The surface that this nanobody covered on Ribonuclease Z from Flavobacteriia was mostly helical, with leucine, isoleucine and aromatic side chains lying among serines and charged residues. All structures and outcomes here were computed rather than measured, so every effect on binding is a prediction.

Target sequence: MIIEKTDIATVIRNEKLSILDFFSNFSKNYAKFKNENLILDFSKSKGVDKENILLFLPIVKQHKNNGRSIVIILNEIEADNFPDEIIVVPTLVEGIDIIEMENIERDLGF

Starting nanobody: DVQLQESGGGLVQAGGSLRLSCAASGSLDDFFIKGWWRQAPGKEREFVARILSTGKTELADSVKGRFTISIDSAENTLALQMNRLKPEDTAVYYCFAFNFGEYWGQGTQVTVSS

Structure prediction before any mutation:
């Protein structure tokens, strides 16, 4: 896992791990990230399928309940294939845009 | 804290079957990964089978076609059905559950005689 902190979010990138190995490493370290906005970047990941991404649903729900954003970057899978809680966008720019919008909504009391 | 307790181990002849069970003190549905690992004498602990929170099952190549993993949510137990057992399956079998931490049972001995 490659971790990059930005003003808006912590970006966590997968390059070489299987999604299951990434998920296990992320879950073990989740306490470090639980109070941050997160981008999980799978744009360089190979063999990612819908079932692998659905594994994140319990953590996504918990993270949103903590009042923080979590967005997944995937190039090749349509967002309509996932539960509403899982936000998937094709690019990092779109991920940042989502988080900025959600920050504004939280600041306004939504 | 979750407690895991295995049962169902024992001595069986090669070609026979055993069913292992793991009882959990907390709901197994709360874990992202539930499974079985084993450790033979003089070897490192190795993966046998797991169920993901999505319902997907994965088995080690050495047990595919012979072992089946399942969860009984009503009884809150994790099971491993082991068929066509070989002497090479002799090991201590450990129940495993994972969410934000790892939880292990104490293990149950399986001995397969030739």

Residues are numbered sequentially along each chain, not by an antibody scheme. In the binder's CDR1, Phe32 lay against target Phe23, Ser27, Pro58 and Ile59, and Ile33 against target Leu20. CDR2 contributed Arg50, Thr54 and Lys56, and CDR3 contributed Phe98, Phe100 and Glu102. Each mutant was made from the best binder so far, called the parent sequence.

The first change to the binder was Phe98Tyr, and the predicted outcome was a steep decline in binding. Phe98 had rested on target Ser24, Ser27 and Lys28, whereas the mutant could not be placed on the target with confidence. Tyrosine adds only a hydroxyl, so the site may have lacked room or a partner for that group.

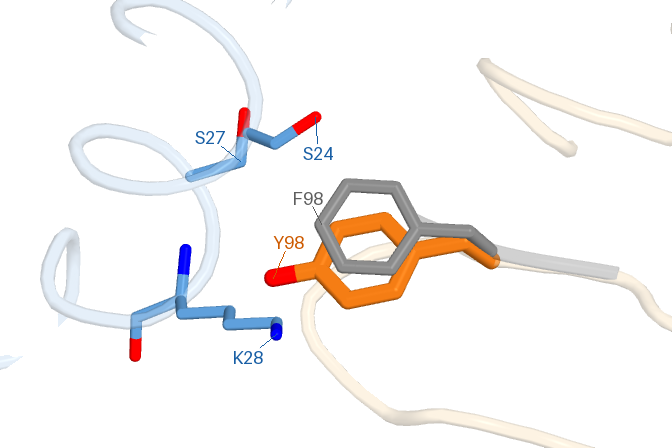
Phe98Tyr laid onto the parent's pose, with the old side chain gray, the new one orange, and target Ser24, Ser27 and Lys28 blue. Each close-up shows one of several predicted models, with close polar atoms joined by dashes; only those that persist from model to model count as bonds in the text.

Introducing Ser53Ile + Glu58Lys gave a large drop in predicted binding. Binder Ser53 had only grazed target Leu55, as Glu58 had target Leu20, and the mutant had no reliable pose. Such light contacts did not explain the loss, and the added bulk could not be separated from the charge reversal.

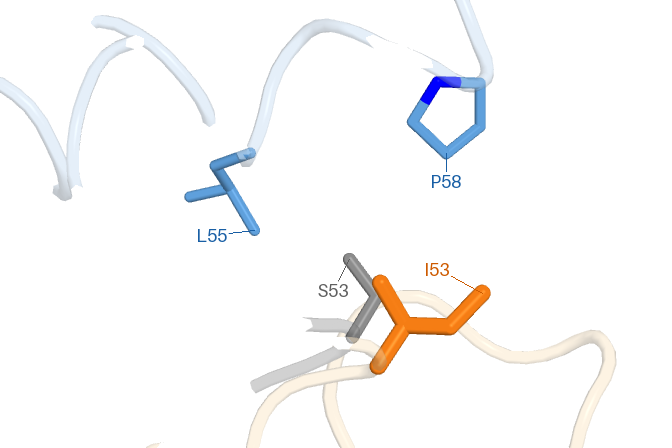
Ser53Ile laid onto the parent's pose beside target Leu55 and Pro58.

Once Thr54Asn + Lys56Arg was introduced, the modeled interaction weakened sharply. Thr54 had sat against target Leu54 and Leu55, and Lys56 against target Glu51, but neither replacement could be located reliably. An amide may have suited the leucines poorly, though the broader head of arginine could also have been responsible.

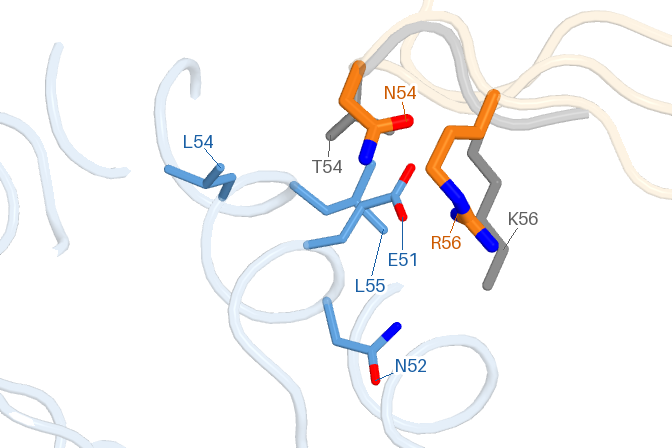
Thr54Asn + Lys56Arg laid onto the parent's pose with target Glu51, Asn52, Leu54 and Leu55.

Applied to the parent sequence, Ser53Arg was predicted to disfavor binding strongly. The serine had just brushed target Leu55, and with arginine no convincing complex emerged. A long, charged side chain was probably hard to accommodate beside that nonpolar surface.

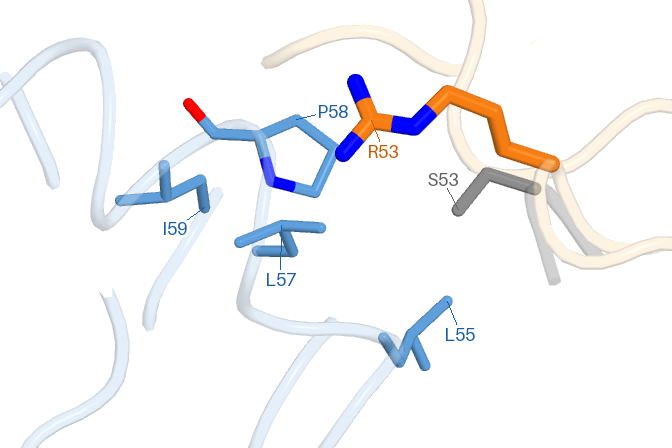
Ser53Arg laid onto the parent's pose near target Leu55, Leu57, Pro58 and Ile59.

The next change was Arg50Ser, and computed binding fell a long way. Arg50 had leaned on target Leu20, and the mutant's placement was uncertain. Arginine offers a long packing surface as well as a charge, and serine was presumably too short to replace it.

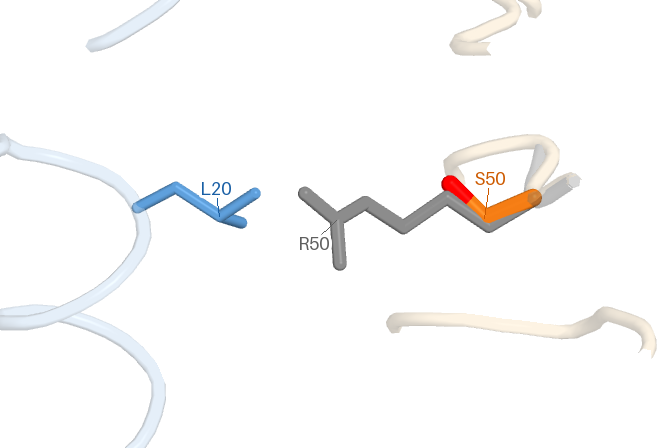
Arg50Ser laid onto the parent's pose next to target Leu20.

Introducing Phe98Met brought an improvement in predicted binding. Where the ring had touched target Ser24, Ser27 and Lys28, methionine kept Ser24 and reached Phe23. A flexible, nonpolar chain may have fitted this helix better than a rigid ring. This mutant became the parent sequence.

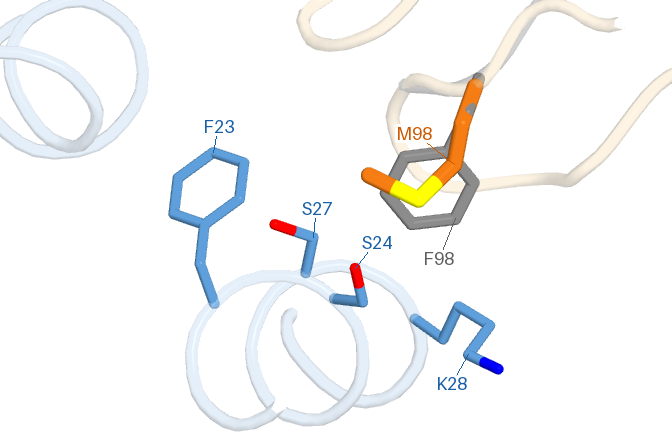
Phe98Met with target Phe23, Ser24, Ser27 and Lys28.

With Thr54Asp + Phe100Tyr in place, the predicted interaction became much weaker. In the parent sequence, Thr54 had met target Leu54 and Leu55, and Phe100 had met target Ser27, Tyr30, Ile59 and Gln62. The mutant had no dependable pose. A carboxylate beside leucines and near target Glu51 was a plausible liability, but this pair alone could not establish that.

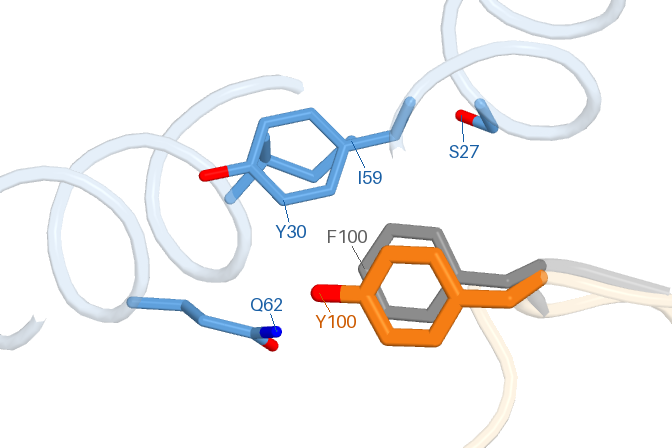
Phe100Tyr laid onto the parent's pose among target Ser27, Tyr30, Ile59 and Gln62.

Applied to the parent sequence, Leu52Ile + Ser53Asp heavily disfavored modeled binding. Leu52 had lain against target Leu20, while Ser53 had skimmed target Leu55 and Pro58; the new contacts were uncertain. Either branching closer to the backbone at 52 or a charge facing nonpolar residues at 53 could have disturbed the fit.

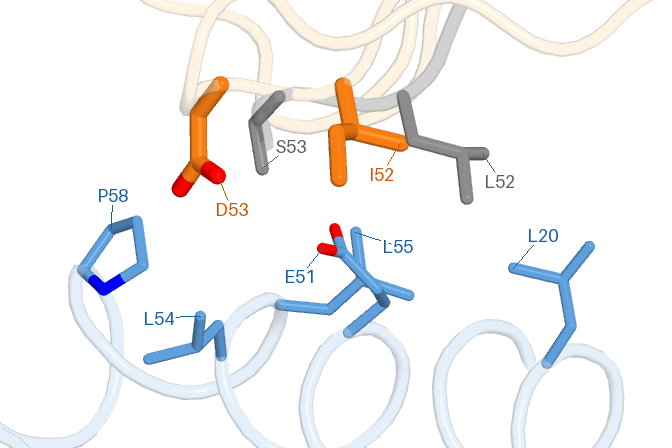
Leu52Ile + Ser53Asp with target Leu20, Glu51, Leu54, Leu55 and Pro58.

The binder next received Met98Thr, and the outcome was a large predicted decline. Methionine's contacts with target Phe23 and Ser24 gave way to a poorly defined complex. Threonine, being short, branched and polar, probably could not supply the same nonpolar reach.

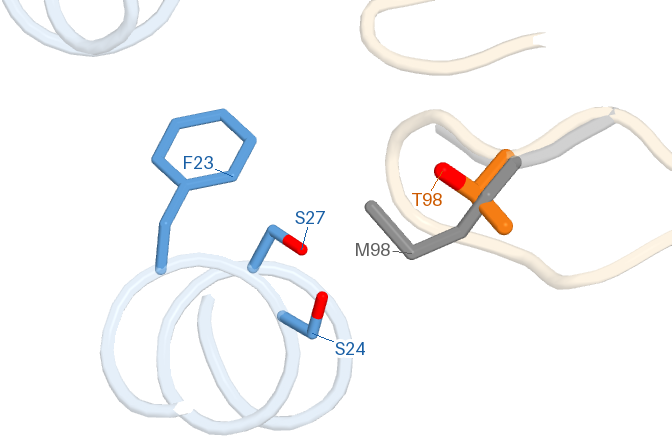
Met98Thr beside target Phe23, Ser24 and Ser27.

Introducing Glu102Trp produced a severe loss of computed binding. Glu102 had both rested against target Lys28 and formed a salt bridge with it, and the mutant lacked a trustworthy pose. Tryptophan cannot make that charge pair, and its bulk may have added to the cost.

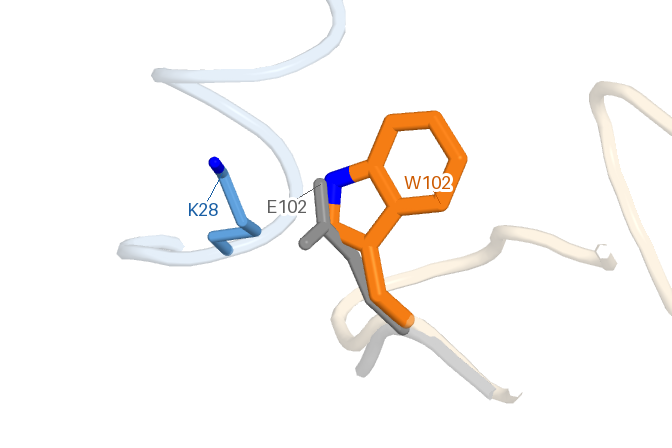
Glu102Trp laid onto the parent's pose beside target Lys28.

Once Phe32Ser + Glu102Arg went in, the modeled interaction weakened greatly. The pair removed the ring that had covered target Phe23, Ser27, Pro58 and Ile59, and turned the acidic partner of target Lys28 into a like charge. No clear binding mode remained, and either substitution might have been enough.

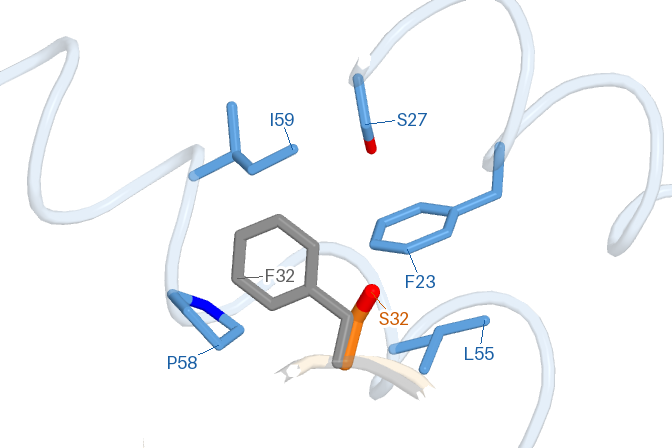
Phe32Ser laid onto the parent's pose with target Phe23, Ser27, Leu55, Pro58 and Ile59.

In the same parent sequence, Phe100Leu strongly disfavored predicted binding. The ring had spanned target Ser27, Tyr30, Ile59 and Gln62, whereas leucine's contacts could not be assigned with confidence. Hydrophobicity alone was apparently insufficient here, which suggested a need for a broad aromatic face.

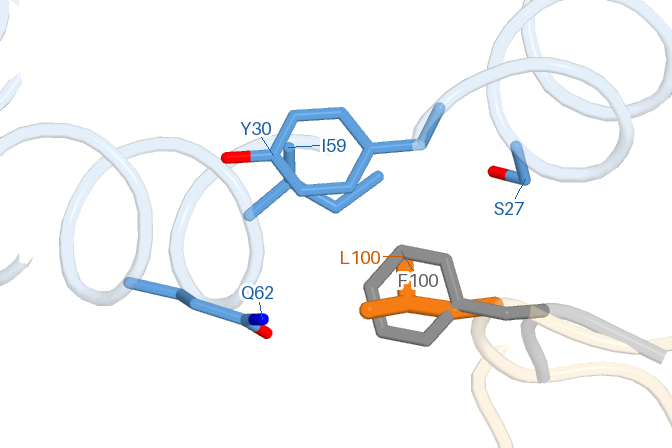
Phe100Leu among target Ser27, Tyr30, Ile59 and Gln62.

The next change was Thr54Met + Phe100Tyr, and the outcome was an improvement in predicted binding. Met54 kept threonine's contacts with target Leu54 and Leu55 and added Glu51. Tyr100 stayed against target Ser27, Tyr30 and Ile59 and now made a hydrogen bond to Gln62. Binder Lys56 also gained a hydrogen bond to target Asn52.

This mutant differed from Thr54Asp + Phe100Tyr only at position 54, so methionine was clearly preferred to aspartate, probably because it suited the leucines. How the gain over the parent sequence divided between Met54 and Tyr100 remained unknown. Both were carried forward.

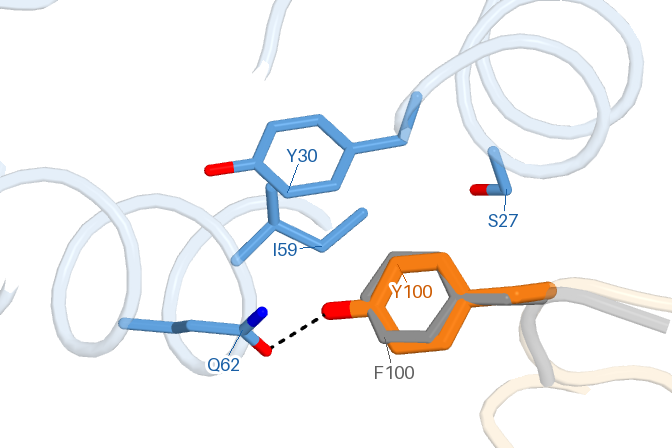
Phe100Tyr with target Ser27, Tyr30, Ile59 and Gln62.

Introducing Ser53Ile + Thr57Ile led to much poorer modeled binding. Ser53 had lightly touched target Leu55 and Pro58, Thr57 had made no lasting contact, and the mutant could not be positioned reliably. Crowding or an altered loop shape at 53 would fit the earlier losses there, although isoleucine was never tested alone.

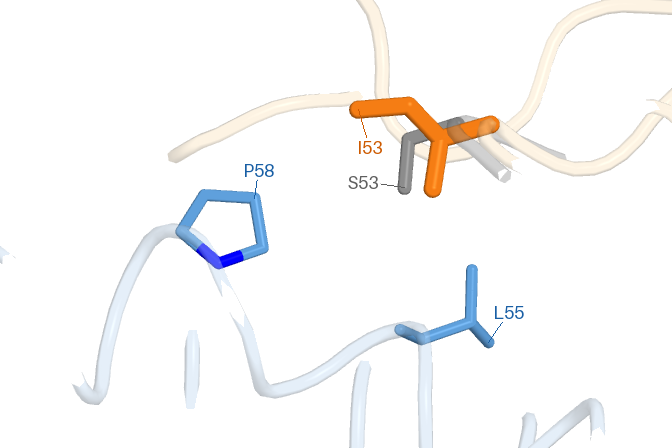
Ser53Ile beside target Leu55 and Pro58.

Once Phe32Leu + Met54Val was introduced, the computed interaction weakened drastically. Phe32 had covered target Phe23, Ser27, Pro58 and Ile59, and Met54 had covered target Glu51, Leu54 and Leu55; the mutant yielded no credible pose. Both replacements were nonpolar but smaller, so lost reach at either site was a reasonable explanation.

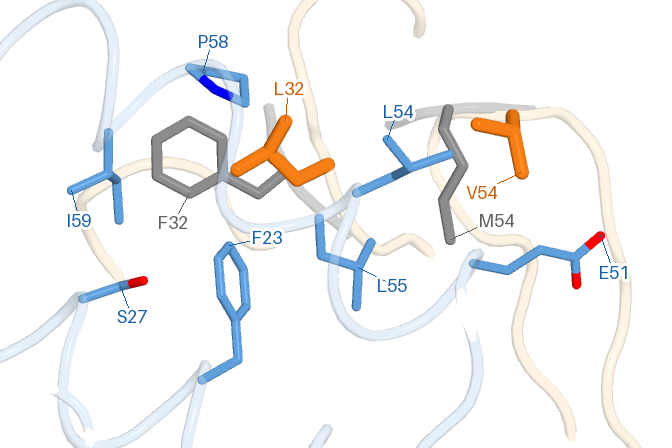
Phe32Leu + Met54Val with target Phe23, Ser27, Glu51, Leu54, Leu55, Pro58 and Ile59.

Applied to the parent sequence, Thr57Ile + Met98Leu favored predicted binding, and both substitutions were kept. Leu98 retained target Ser24 and exchanged Phe23 for Lys28, while neighboring binder Asn99 gained a backbone hydrogen bond to target Ser27. Position 57 made no persistent contact before or after. That pointed toward leucine helping CDR3 settle against the helix, but an indirect contribution from Ile57 could not be excluded.

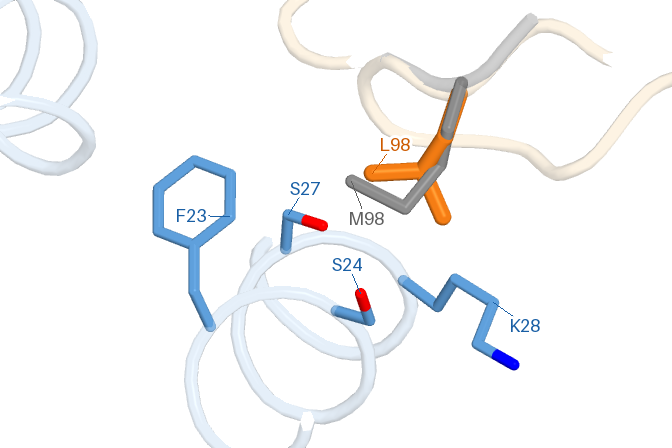
Met98Leu with target Phe23, Ser24, Ser27 and Lys28.

That mutant was the best design overall. It carried Thr54Met + Thr57Ile + Phe98Leu + Phe100Tyr, had a confidently modeled interface, and was predicted to bind far better than the starting nanobody.

Final sequence: DVQLQESGGGLVQAGGSLRLSCAASGSLDDFFIKGWWRQAPGKEREFVARILSMGKIELADSVKGRFTISIDSAENTLALQMNRLKPEDTAVYYCFALNYGEYWGQGTQVTVSS

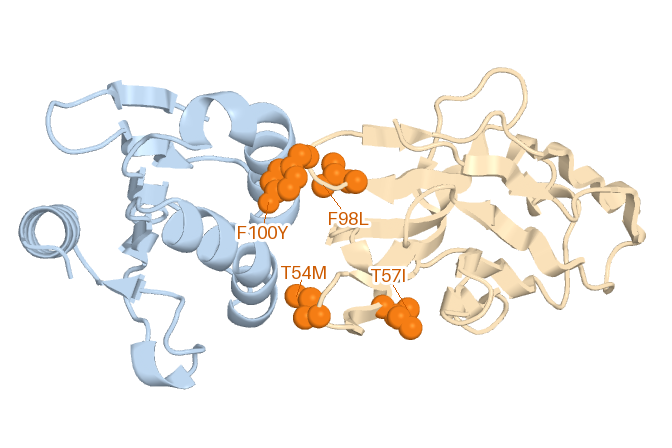
The whole final complex, with the target pale blue, the binder pale orange, and side chains that differ from the start as orange spheres.

For this target, the predictions favored aromatic rings at binder positions 32 and 100, on the surface around target Ile59: phenylalanine at 32, and at 100 phenylalanine or a tyrosine able to hydrogen-bond to target Gln62. At binder position 98 they preferred methionine or leucine, with tyrosine and threonine to be avoided. At binder position 54, the best design used a long, nonpolar methionine across target Leu54 and Leu55, where aspartate fared much worse.

Around that core, the favored design kept Ile33 and Arg50 on target Leu20, and Leu52 on target Leu55. It also matched charges, pairing binder Glu102 with target Lys28 and binder Lys56 with target Asp49 and Glu51. The predictions argued against shrinking the aromatic residues, shortening Arg50 or giving up the acid at 102. They also favored leaving binder Ser53 small and uncharged, since every mutant that replaced it fared far worse, however little it touched the target.